Engineer: Which surface of KdsC, the 3-deoxy-D-manno-octulosonate 8-phosphate phosphatase, does this antibody Fv cover?

Target: MKKDFSNIKLFAMDVDGTLTDGKIYIGNDGEVMKAFNAKDGLGIKLLIKKGIVPIIITGRRSKIVTRRCEEIGITVLYQGVRDKADILKNVMAKYDCTPEQTVYIGDDMNDLSAMQTAGITFAPADCAAALLPYVDFVLTQKSGDAPVREAIDIILENRLTLSDYESI

Starting design: VH: EVQLEESGPELVRPGTSVKISCKASGYIFTLQFMGWVKQRPGHGFEWIGDINPANGTATNNEKFRGKAILTADTSSSTAYMQLSSLTSEDSAVYFCARGLWLSGKSLYWGQGTSVTVSS VL: DIVLTQAAFSNPVTLGASASISCRSSKSLQHIEGISLLYWYLQKPGQSPQLLIYQASKRLSGAPDRFSGSGSGTDFTLRISRVEAEDVGVYYCAQRAERPLTFGGGTKLEIK

Predicted complex (target, then binder):
Amino acid sequence: MKKDFSNIKLFAMDVDGTLTDGKIYIGNDGEVMKAFNAKDGLGIKLLIKKGIVPIIITGRRSKIVTRRCEEIGITVLYQGVRDKADILKNVMAKYDCTPEQTVYIGDDMNDLSAMQTAGITFAPADCAAALLPYVDFVLTQKSGDAPVREAIDIILENRLTLSDYESI
Amino acid sequence: EVQLEESGPELVRPGTSVKISCKASGYIFTLQFMGWVKQRPGHGFEWIGDINPANGTATNNEKFRGKAILTADTSSSTAYMQLSSLTSEDSAVYFCARGLWLSGKSLYWGQGTSVTVSS
Amino acid sequence: DIVLTQAAFSNPVTLGASASISCRSSKSLQHIEGISLLYWYLQKPGQSPQLLIYQASKRLSGAPDRFSGSGSGTDFTLRISRVEAEDVGVYYCAQRAERPLTFGGGTKLEIK
């Protein structure tokens, strides 16, 4: 069955192990830092430009994630989430989107409930092996090495021109 | 449209080798694992293995280790299966199938390649 | 290896009646979150197999709604309401709960 990316409206993602390499930097006063890939940031700005809504759903609470979202224009952010599927279903209802219009990218079994909710699923090259029976597409890039950008380029393949990059 | 075109029927002698091709089109070849399946009358389907075309990593059913070698050529979007040391038990229809190990929602099958091993 | 057992033939049915096809697994097919990784395929005469049902009960987009899957763990059923002539073929169950991937022997749907 062929996947058609032209009708995608929602692009949902986790943070740790998807936008980052999964390492958690903890100091005496809590979280110290997160390392994001600039290529993912550019990709997310392209999504927004093409009318696709980027969504972050994460189980952790992090001011660093909030700051990154502000920097790159992500306005749909859910932190401290216990039930990712419930959150994703609520967002889909709010935007009147079907599973077939919804992408989820995640790397491990804590992403499973959201992946079962989305109609189109991607995983980084180094995702948990147990996740594979639930993944539609396995990316060539590893977590933290811009797998989100790779998925975005695939989704937007025939909709990008040089001028799209010039305004971001 | 997604298409998987397998090479034509093979009539071969025992003890020889045969290489079956599966040419993929209509999708990005590296994004889906390519699986191989054997079908004989009365035996149903047997999974042979899968290959990840992005890095060439193959996982075989232990039953077919040493019998089947899976490769992929990303420049031609073609997966290959080589069967060696052929016997009459290798006579079957062989299918390539995209995404057999993944979710299966985007599963496509080739038309099948008949292999007949006879003296 | 997980063995999937199917009867070779269904009970014959008339056009428009319901049919049921069973698949029994030698081992539970429940994976993480209680999801059963059992799949139903139809191979029509002279054709390649086509997926109808994934994860025991989820119908593939585009599959006719007269097909439904049920069961969990080790016992699974494919039900066909209002059987049509185009439904003739061999129905296979398959599992992806563990390697090696295995298939049932197939059940041929007979119309009387």
């Amino acid at each position: 069955m062929k996947k058609d990316f032209s009708n995608i409206k929602l692009f949902a993602m986790d943070v740790d192990g998807t936008l980052t390499d999964g390492k958690i930097y903890i100091g005496n006063d809590g979280e110290v830092m997160k390392a994001f890939n600039a290529k993912d940031g550019l990709g997310i700005k392209l999504l927004i430009k093409k009318g696709i809504v980027p969504i972050i759903i994460t189980g952790r609470r992090s001011k660093i994630v909030t700051r990154r979202c502000e920097e790159i224009g992500i306005t749909v952010l859910y932190q401290g989430v216990r039930d990712k599927a419930d959150i994703l279903k609520n967002v889909m209802a709010k935007y009147d989107c079907t599973p077939e219009q919804t992408v989820y990218i995640g790397d491990d079994m804590n992403d499973l409930s959201a992946m079962q909710t989305a109609g189109i699923t991607f995983a980084p090259a180094d995702c948990a092996a147990a996740l594979l029976p639930y993944v539609d597409f396995v990316l060539t890039q590893k977590s933290g090495d811009a797998p989100v950008r790779e998925a975005i380029d695939i989704i937007l393949e025939n909709r990008l021109t040089l001028s799209d990059y010039e305004s971001i | 449209e997604v298409q998987l075109e397998e090479s034509g029927p093979e009539l071969v002698r025992p003890g020889t080798s045969v290489k079956i091709s599966c040419k993929a089109s209509g999708y990005i070849f590296t994004l889906q694992f390519m699986g191989w399946v054997k079908q004989r009358p009365g035996h149903g389907f047997e999974w042979i293995g899968d290959i990840n075309p992005a890095n060439g990593t193959a996982t075989n059913n232990e039953k077919f280790r040493g019998k089947a070698i899976l490769t992929a050529d990303t420049s031609s979007s073609t997966a290959y299966m080589q069967l060696s040391s052929l016997t009459s038990e290798d006579s079957a229809v062989y299918f390539c199938a995209r995404g057999l190990w993944l979710s299966g929602k985007s599963l496509y099958w080739g038309q099948g390649t008949s292999v007949t091993v006879s003296s | 290896d997980i063995v999937l057992t199917q009867a070779a033939f269904s009970n014959p049915v008339t056009l428009g009646a319901s049919a049921s096809i069973s698949c029994r697994s030698s081992k539970s097919l429940q994976h993480i979150e209680g999801i059963s990784l059992l799949y139903w395929y139809l191979q029509k005469p002279g054709q390649s197999p086509q997926l109808l049902i994934y994860q025991a009960s989820k119908r593939l987009s585009g599959a006719p709604d007269r097909f439904s899957g049920s069961g969990s763990g080790t016992d699974f059923t494919l039900r066909i309401s209002r059987v049509e002539a185009e439904d003739v073929g061999v129905y296979y169950c398959a599992q992806r709960a563990e390697r090696p991937l295995t298939f049932g022997g197939g059940t041929k749907l007979e119309i009387k």

Analyst: Mainly the loop from Leu132 to Thr140, plus neighboring helices. Numbering is sequential along each chain; H: and L: mark the binder's heavy and light chains, and target residues have no prefix. Nothing here has been made or assayed; structures and binding effects are computed.

Engineer: The first trial combines H:p.Leu102Phe, L:p.Ile32Tyr, L:p.Leu37Ser and L:p.Leu60Ile. H:Leu102 contacts Leu132 and Val138, L:Ile32 contacts Met109 and Leu112, and L:Leu37 contacts Pro133 and Tyr134; L:Leu60 has no steady partner. What happens?

Analyst: It is predicted to bind much more weakly, with no reliable placement. Disturbing three hydrophobic contacts together may be too much.

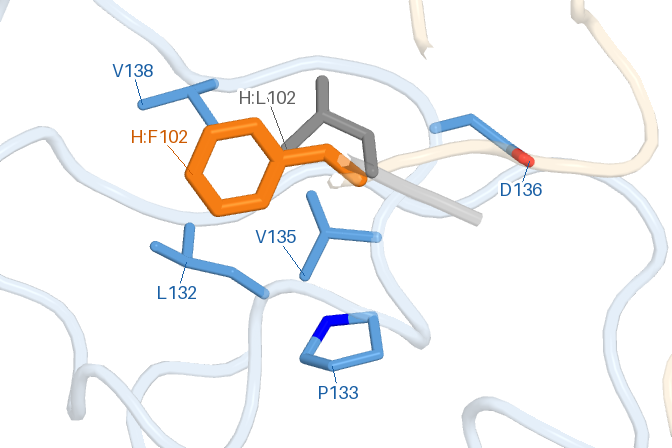
H:p.Leu102Phe near Leu132 and Val138, overlaid on the earlier pose, with old side chain gray, new orange and target blue. In every panel, a dashed line is a polar contact in that particular model; the discussion ignores those that don't recur across predictions.

Engineer: What about H:p.Leu102His and L:p.Leu37Ile, at those same contacts, with H:p.Gly26Arg and H:p.Leu107Tyr? H:Gly26 grazes Lys2; H:Leu107 has no steady contact.

Analyst: Much weaker binding is predicted, again without a dependable pose. Rings may fit H:102 poorly, though neither trial isolates that.

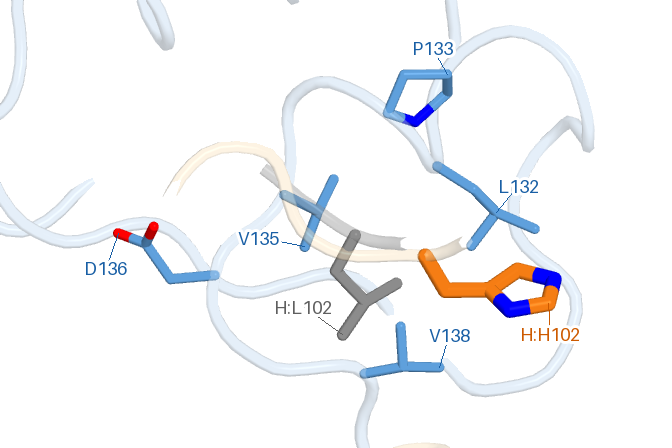
H:p.Leu102His beside Leu132 and Val138.

Engineer: Next come H:p.Ile28Tyr, where isoleucine rests against Ile154, and L:p.Ile32Pro, beside Met109 and Leu112.

Analyst: The pair is predicted to bind far more weakly. No trustworthy structure emerges to explain why.

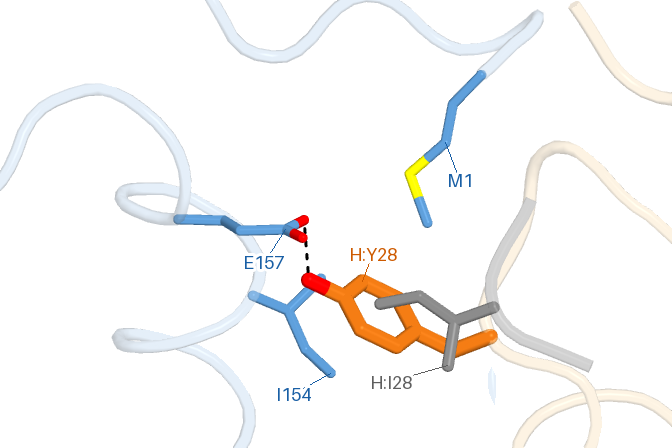
H:p.Ile28Tyr with Met1, Ile154 and Glu157.

Engineer: And L:p.Ile32Pro with L:p.Glu33Leu? Both original residues touch Leu112.

Analyst: This too is predicted to bind much more weakly, and its position is uncertain. Proline is common to both trials, but is never the only replacement.

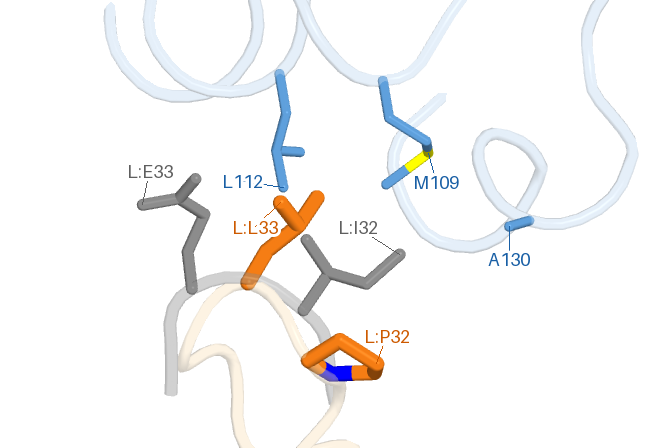
L:p.Ile32Pro and L:p.Glu33Leu near Met109 and Leu112, overlaid on the earlier pose.

Engineer: Consider H:p.Asn52Arg and H:p.Lys105Arg. H:Asn52 has no steady partner. H:Lys105 forms a salt bridge with Asp136 and hydrogen-bonds to Gly119's backbone, near the like-charged Lys3.

Analyst: Predicted to bind more tightly, this becomes the running best. H:Arg52 hydrogen-bonds to the backbones of Ala125 and Leu139. H:Arg105 keeps the salt bridge and bonds to Ala118's backbone, while H:Ser106 gains a bond to Asp136's. Arginine's reach and multiple donors probably suit these carbonyls, though either replacement could be responsible.

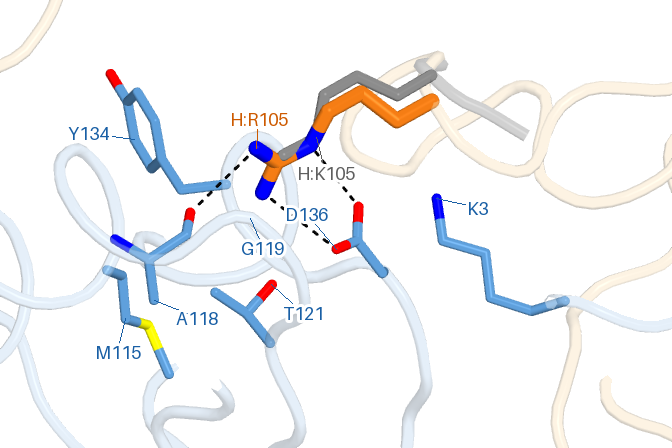
H:p.Lys105Arg among Ala118, Gly119 and Asp136.

Engineer: On that design, how about H:p.Ile28Tyr with H:p.Leu102Asn, changing the contacts with Ile154, Leu132 and Val138?

Analyst: It is predicted to bind about as tightly, so the running best stands. H:Tyr28 spreads across Met1, Ile154 and Glu157, while H:Asn102 only brushes the loop. Leucine's packing may be dispensable, or tyrosine may compensate.

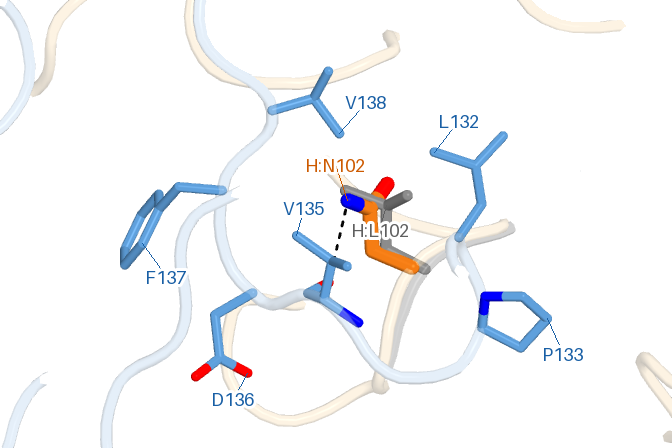
H:p.Leu102Asn alongside Leu132, Asp136 and Val138.

Engineer: Now H:p.Leu31Pro and H:p.Arg105Tyr. H:Leu31 lies against Phe137, Leu139 and Ile154, with a backbone bond to Val138; H:Arg105 pairs with Asp136.

Analyst: The variant is predicted to bind far more weakly and has no convincing pose. Proline lacks a backbone NH and tyrosine a positive charge, so both anchors may suffer.

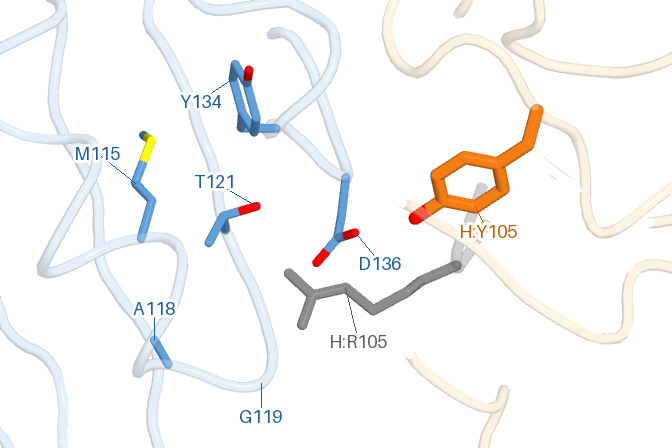
H:p.Arg105Tyr near Gly119 and Asp136, overlaid on the earlier pose.

Engineer: What of H:p.Tyr27Gly and H:p.Ser103Leu? H:Tyr27 has no steady contact. H:Ser103 touches Tyr134 and hydrogen-bonds to Asp136 and, backbone to backbone, Val135.

Analyst: They are predicted to bind more weakly. H:Gly27 skims Lys2. H:Leu103 keeps the backbone bond but has no hydroxyl for Asp136, and H:Ser106 loses its bond too. That thinner polar network plausibly contributes.

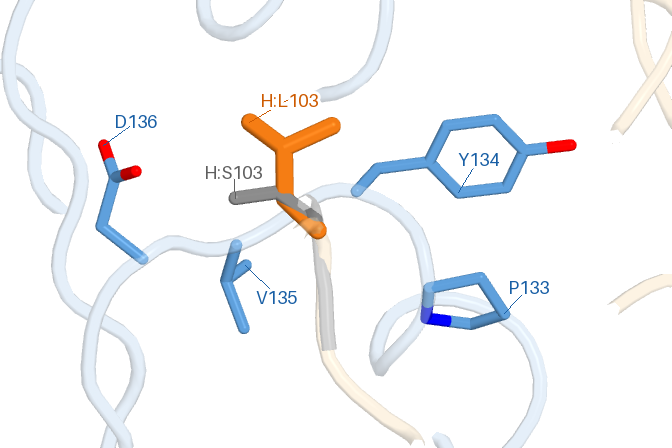
H:p.Ser103Leu against Tyr134, Val135 and Asp136.

Engineer: Take H:p.Gly26Tyr with H:p.Ile28Tyr, replacing residues that graze Lys2 and contact Ile154, respectively.

Analyst: This design is predicted to bind more tightly and takes over as the running best. H:Tyr28 lies against Lys3, perhaps because a ring suits lysine's hydrocarbon stem. H:Tyr26 finds no steady partner, so the contacts explain the gain only partly.

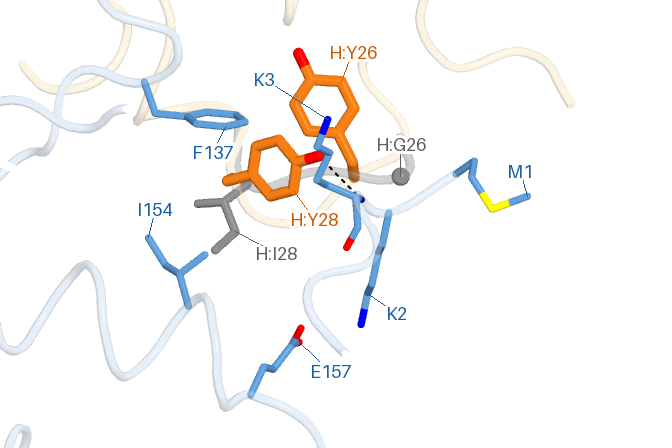
H:p.Gly26Tyr and H:p.Ile28Tyr near Lys2, Lys3 and Ile154.

Engineer: And H:p.Gln32Trp with L:p.Leu37Val? H:Gln32 touches Phe137; L:Leu37 covers Pro133 and Tyr134.

Analyst: Together they are predicted to bind much more weakly. H:Trp32 adds contact with Met1 and bonds to Asp136's backbone, but the shorter L:Val37 loses Pro133, and H:Ser106 again loses its bond. Those losses may outweigh the extra packing.

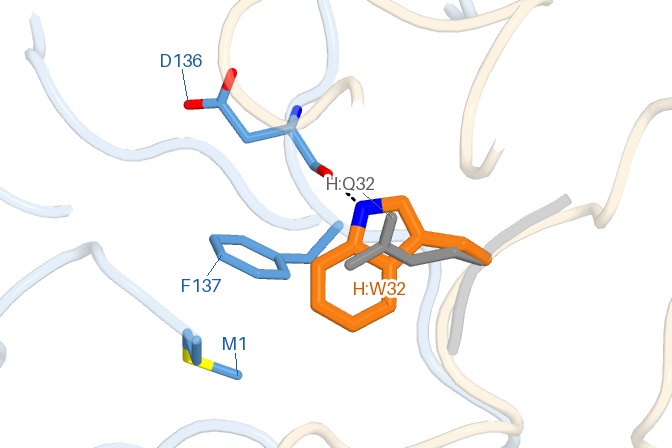
H:p.Gln32Trp with Met1, Asp136 and Phe137.

Engineer: Then H:p.Tyr28Gln and H:p.Arg52Phe, where tyrosine meets Lys3 and arginine bonds to Ala125's backbone?

Analyst: The prediction is far weaker binding, with no credible placement. Phenylalanine's side chain cannot donate that hydrogen bond, which may matter.

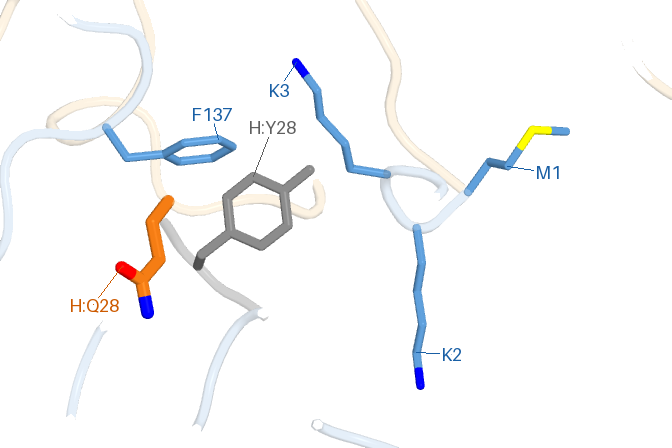
H:p.Tyr28Gln near Lys3 and Phe137.

Engineer: How do H:p.Tyr28Arg and H:p.Ser106Tyr fare? Besides tyrosine's Lys3 contact, this involves H:Ser106, which touches Phe137 and bonds to Asp136's backbone.

Analyst: Predicted binding is essentially unchanged, and neither is kept. H:Arg28 settles against Ile154, and H:Tyr106 against Asp136 and Phe137. Packing may offset the missing hydrogen bond.

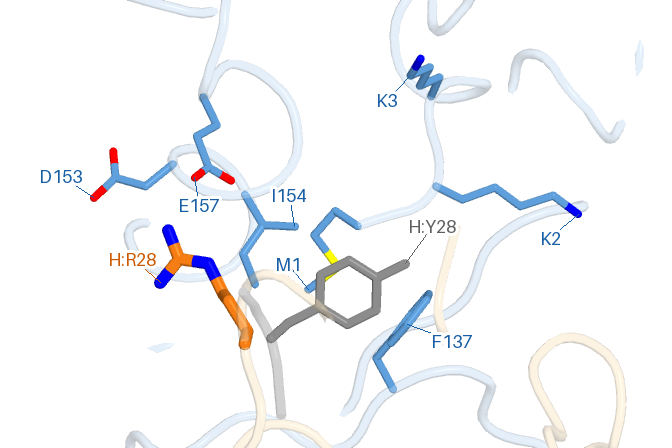
H:p.Tyr28Arg with Lys3, Ile154 and Glu157.

Engineer: What about H:p.Ser103Thr, at the Asp136 bond, and L:p.Ile32Thr, against Met109 and Leu112?

Analyst: That combination is predicted to bind much more weakly. L:Thr32 keeps both partners and H:Thr103 still bonds to Asp136, but the backbone bond to Val135 disappears, as do bonds from H:Arg105 to Ala118 and H:Ser106 to Asp136. Branching at H:103 may shift the binder's loop.

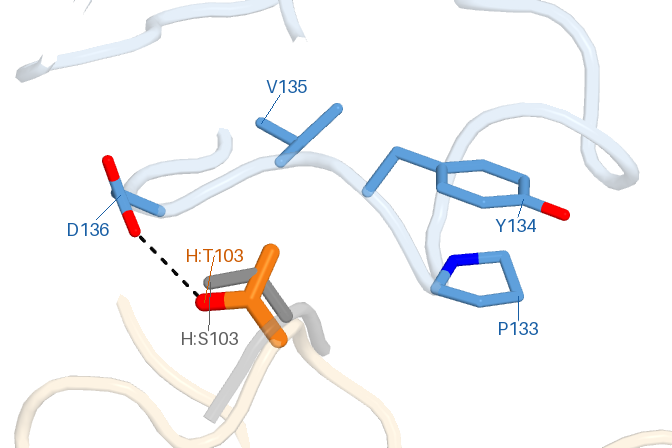
H:p.Ser103Thr beside Tyr134, Val135 and Asp136.

Engineer: Consider H:p.Leu102Asn, L:p.His31Lys, L:p.Ile32Pro and L:p.Arg96His. H:Leu102 and L:Ile32 retain their hydrophobic contacts. L:His31 touches Ala130 and hydrogen-bonds to Tyr134; L:Arg96 has no steady partner.

Analyst: The set is predicted to bind more tightly and becomes the running best. H:Asn102 and L:Lys31 make only glancing contact, and L:Pro32 and L:His96 nothing steady. However, H:Gln3 gains packing with Lys2, H:Leu31 with Val138, and H:Ser103 with Val135. The heavy chain may seat better, though no single replacement can be credited. Proline at L:32 is evidently tolerated here.

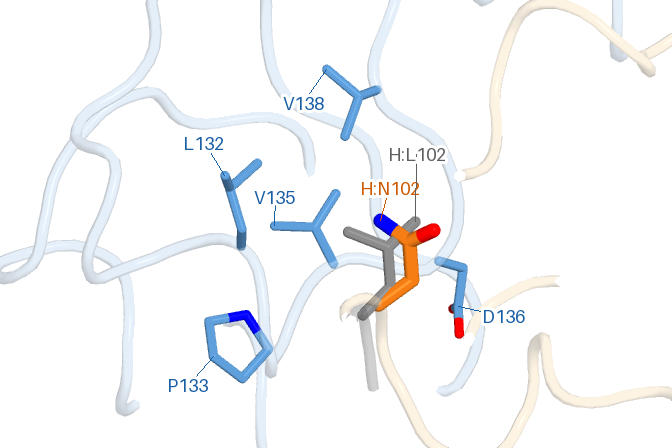
H:p.Leu102Asn near Leu132, Val135 and Val138.

Engineer: Which design is best overall?

Analyst: That one, predicted to bind far more tightly than the start, with a confidently modelled interface. It carries both arginines, both tyrosines and those four replacements.

Final design: VH: EVQLEESGPELVRPGTSVKISCKASYYYFTLQFMGWVKQRPGHGFEWIGDIRPANGTATNNEKFRGKAILTADTSSSTAYMQLSSLTSEDSAVYFCARGLWNSGRSLYWGQGTSVTVSS VL: DIVLTQAAFSNPVTLGASASISCRSSKSLQKPEGISLLYWYLQKPGQSPQLLIYQASKRLSGAPDRFSGSGSGTDFTLRISRVEAEDVGVYYCAQHAERPLTFGGGTKLEIK

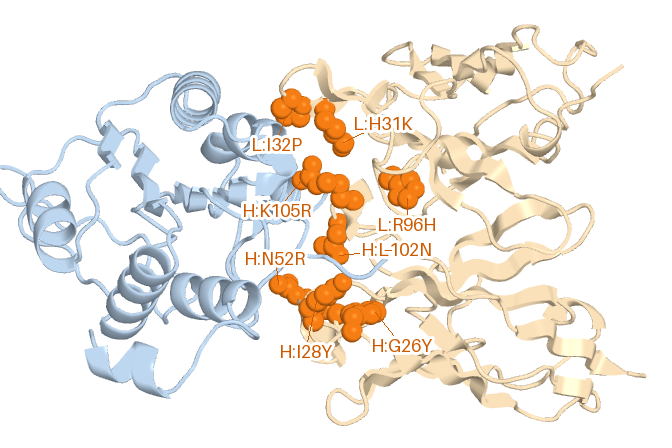
The final complex, target pale blue and binder pale orange, with side chains that differ from the start as orange spheres.

Engineer: So what does this target want?

Analyst: The predictions favor a polar grip around Asp136: small, unbranched H:Ser103, which also pairs with the target's backbone, and positively charged H:Arg105, supported by H:Gln32 and H:Ser106. Hydrophobic contacts flank it, with H:Leu31 against Phe137, Leu139 and Ile154, and L:Leu37 against Pro133 and Tyr134. They also favor a long donor at H:52 for Ala125's backbone, and tyrosines at H:26 and H:28, which finally meet Lys2 and Lys3. H:102 and L:32 need not stay hydrophobic.

They disfavor designs with rings at H:102, larger residues at H:103, proline at H:31, aromatics replacing either arginine, or substitutes for L:Leu37. Every trial combines replacements, so these individual preferences remain inferences.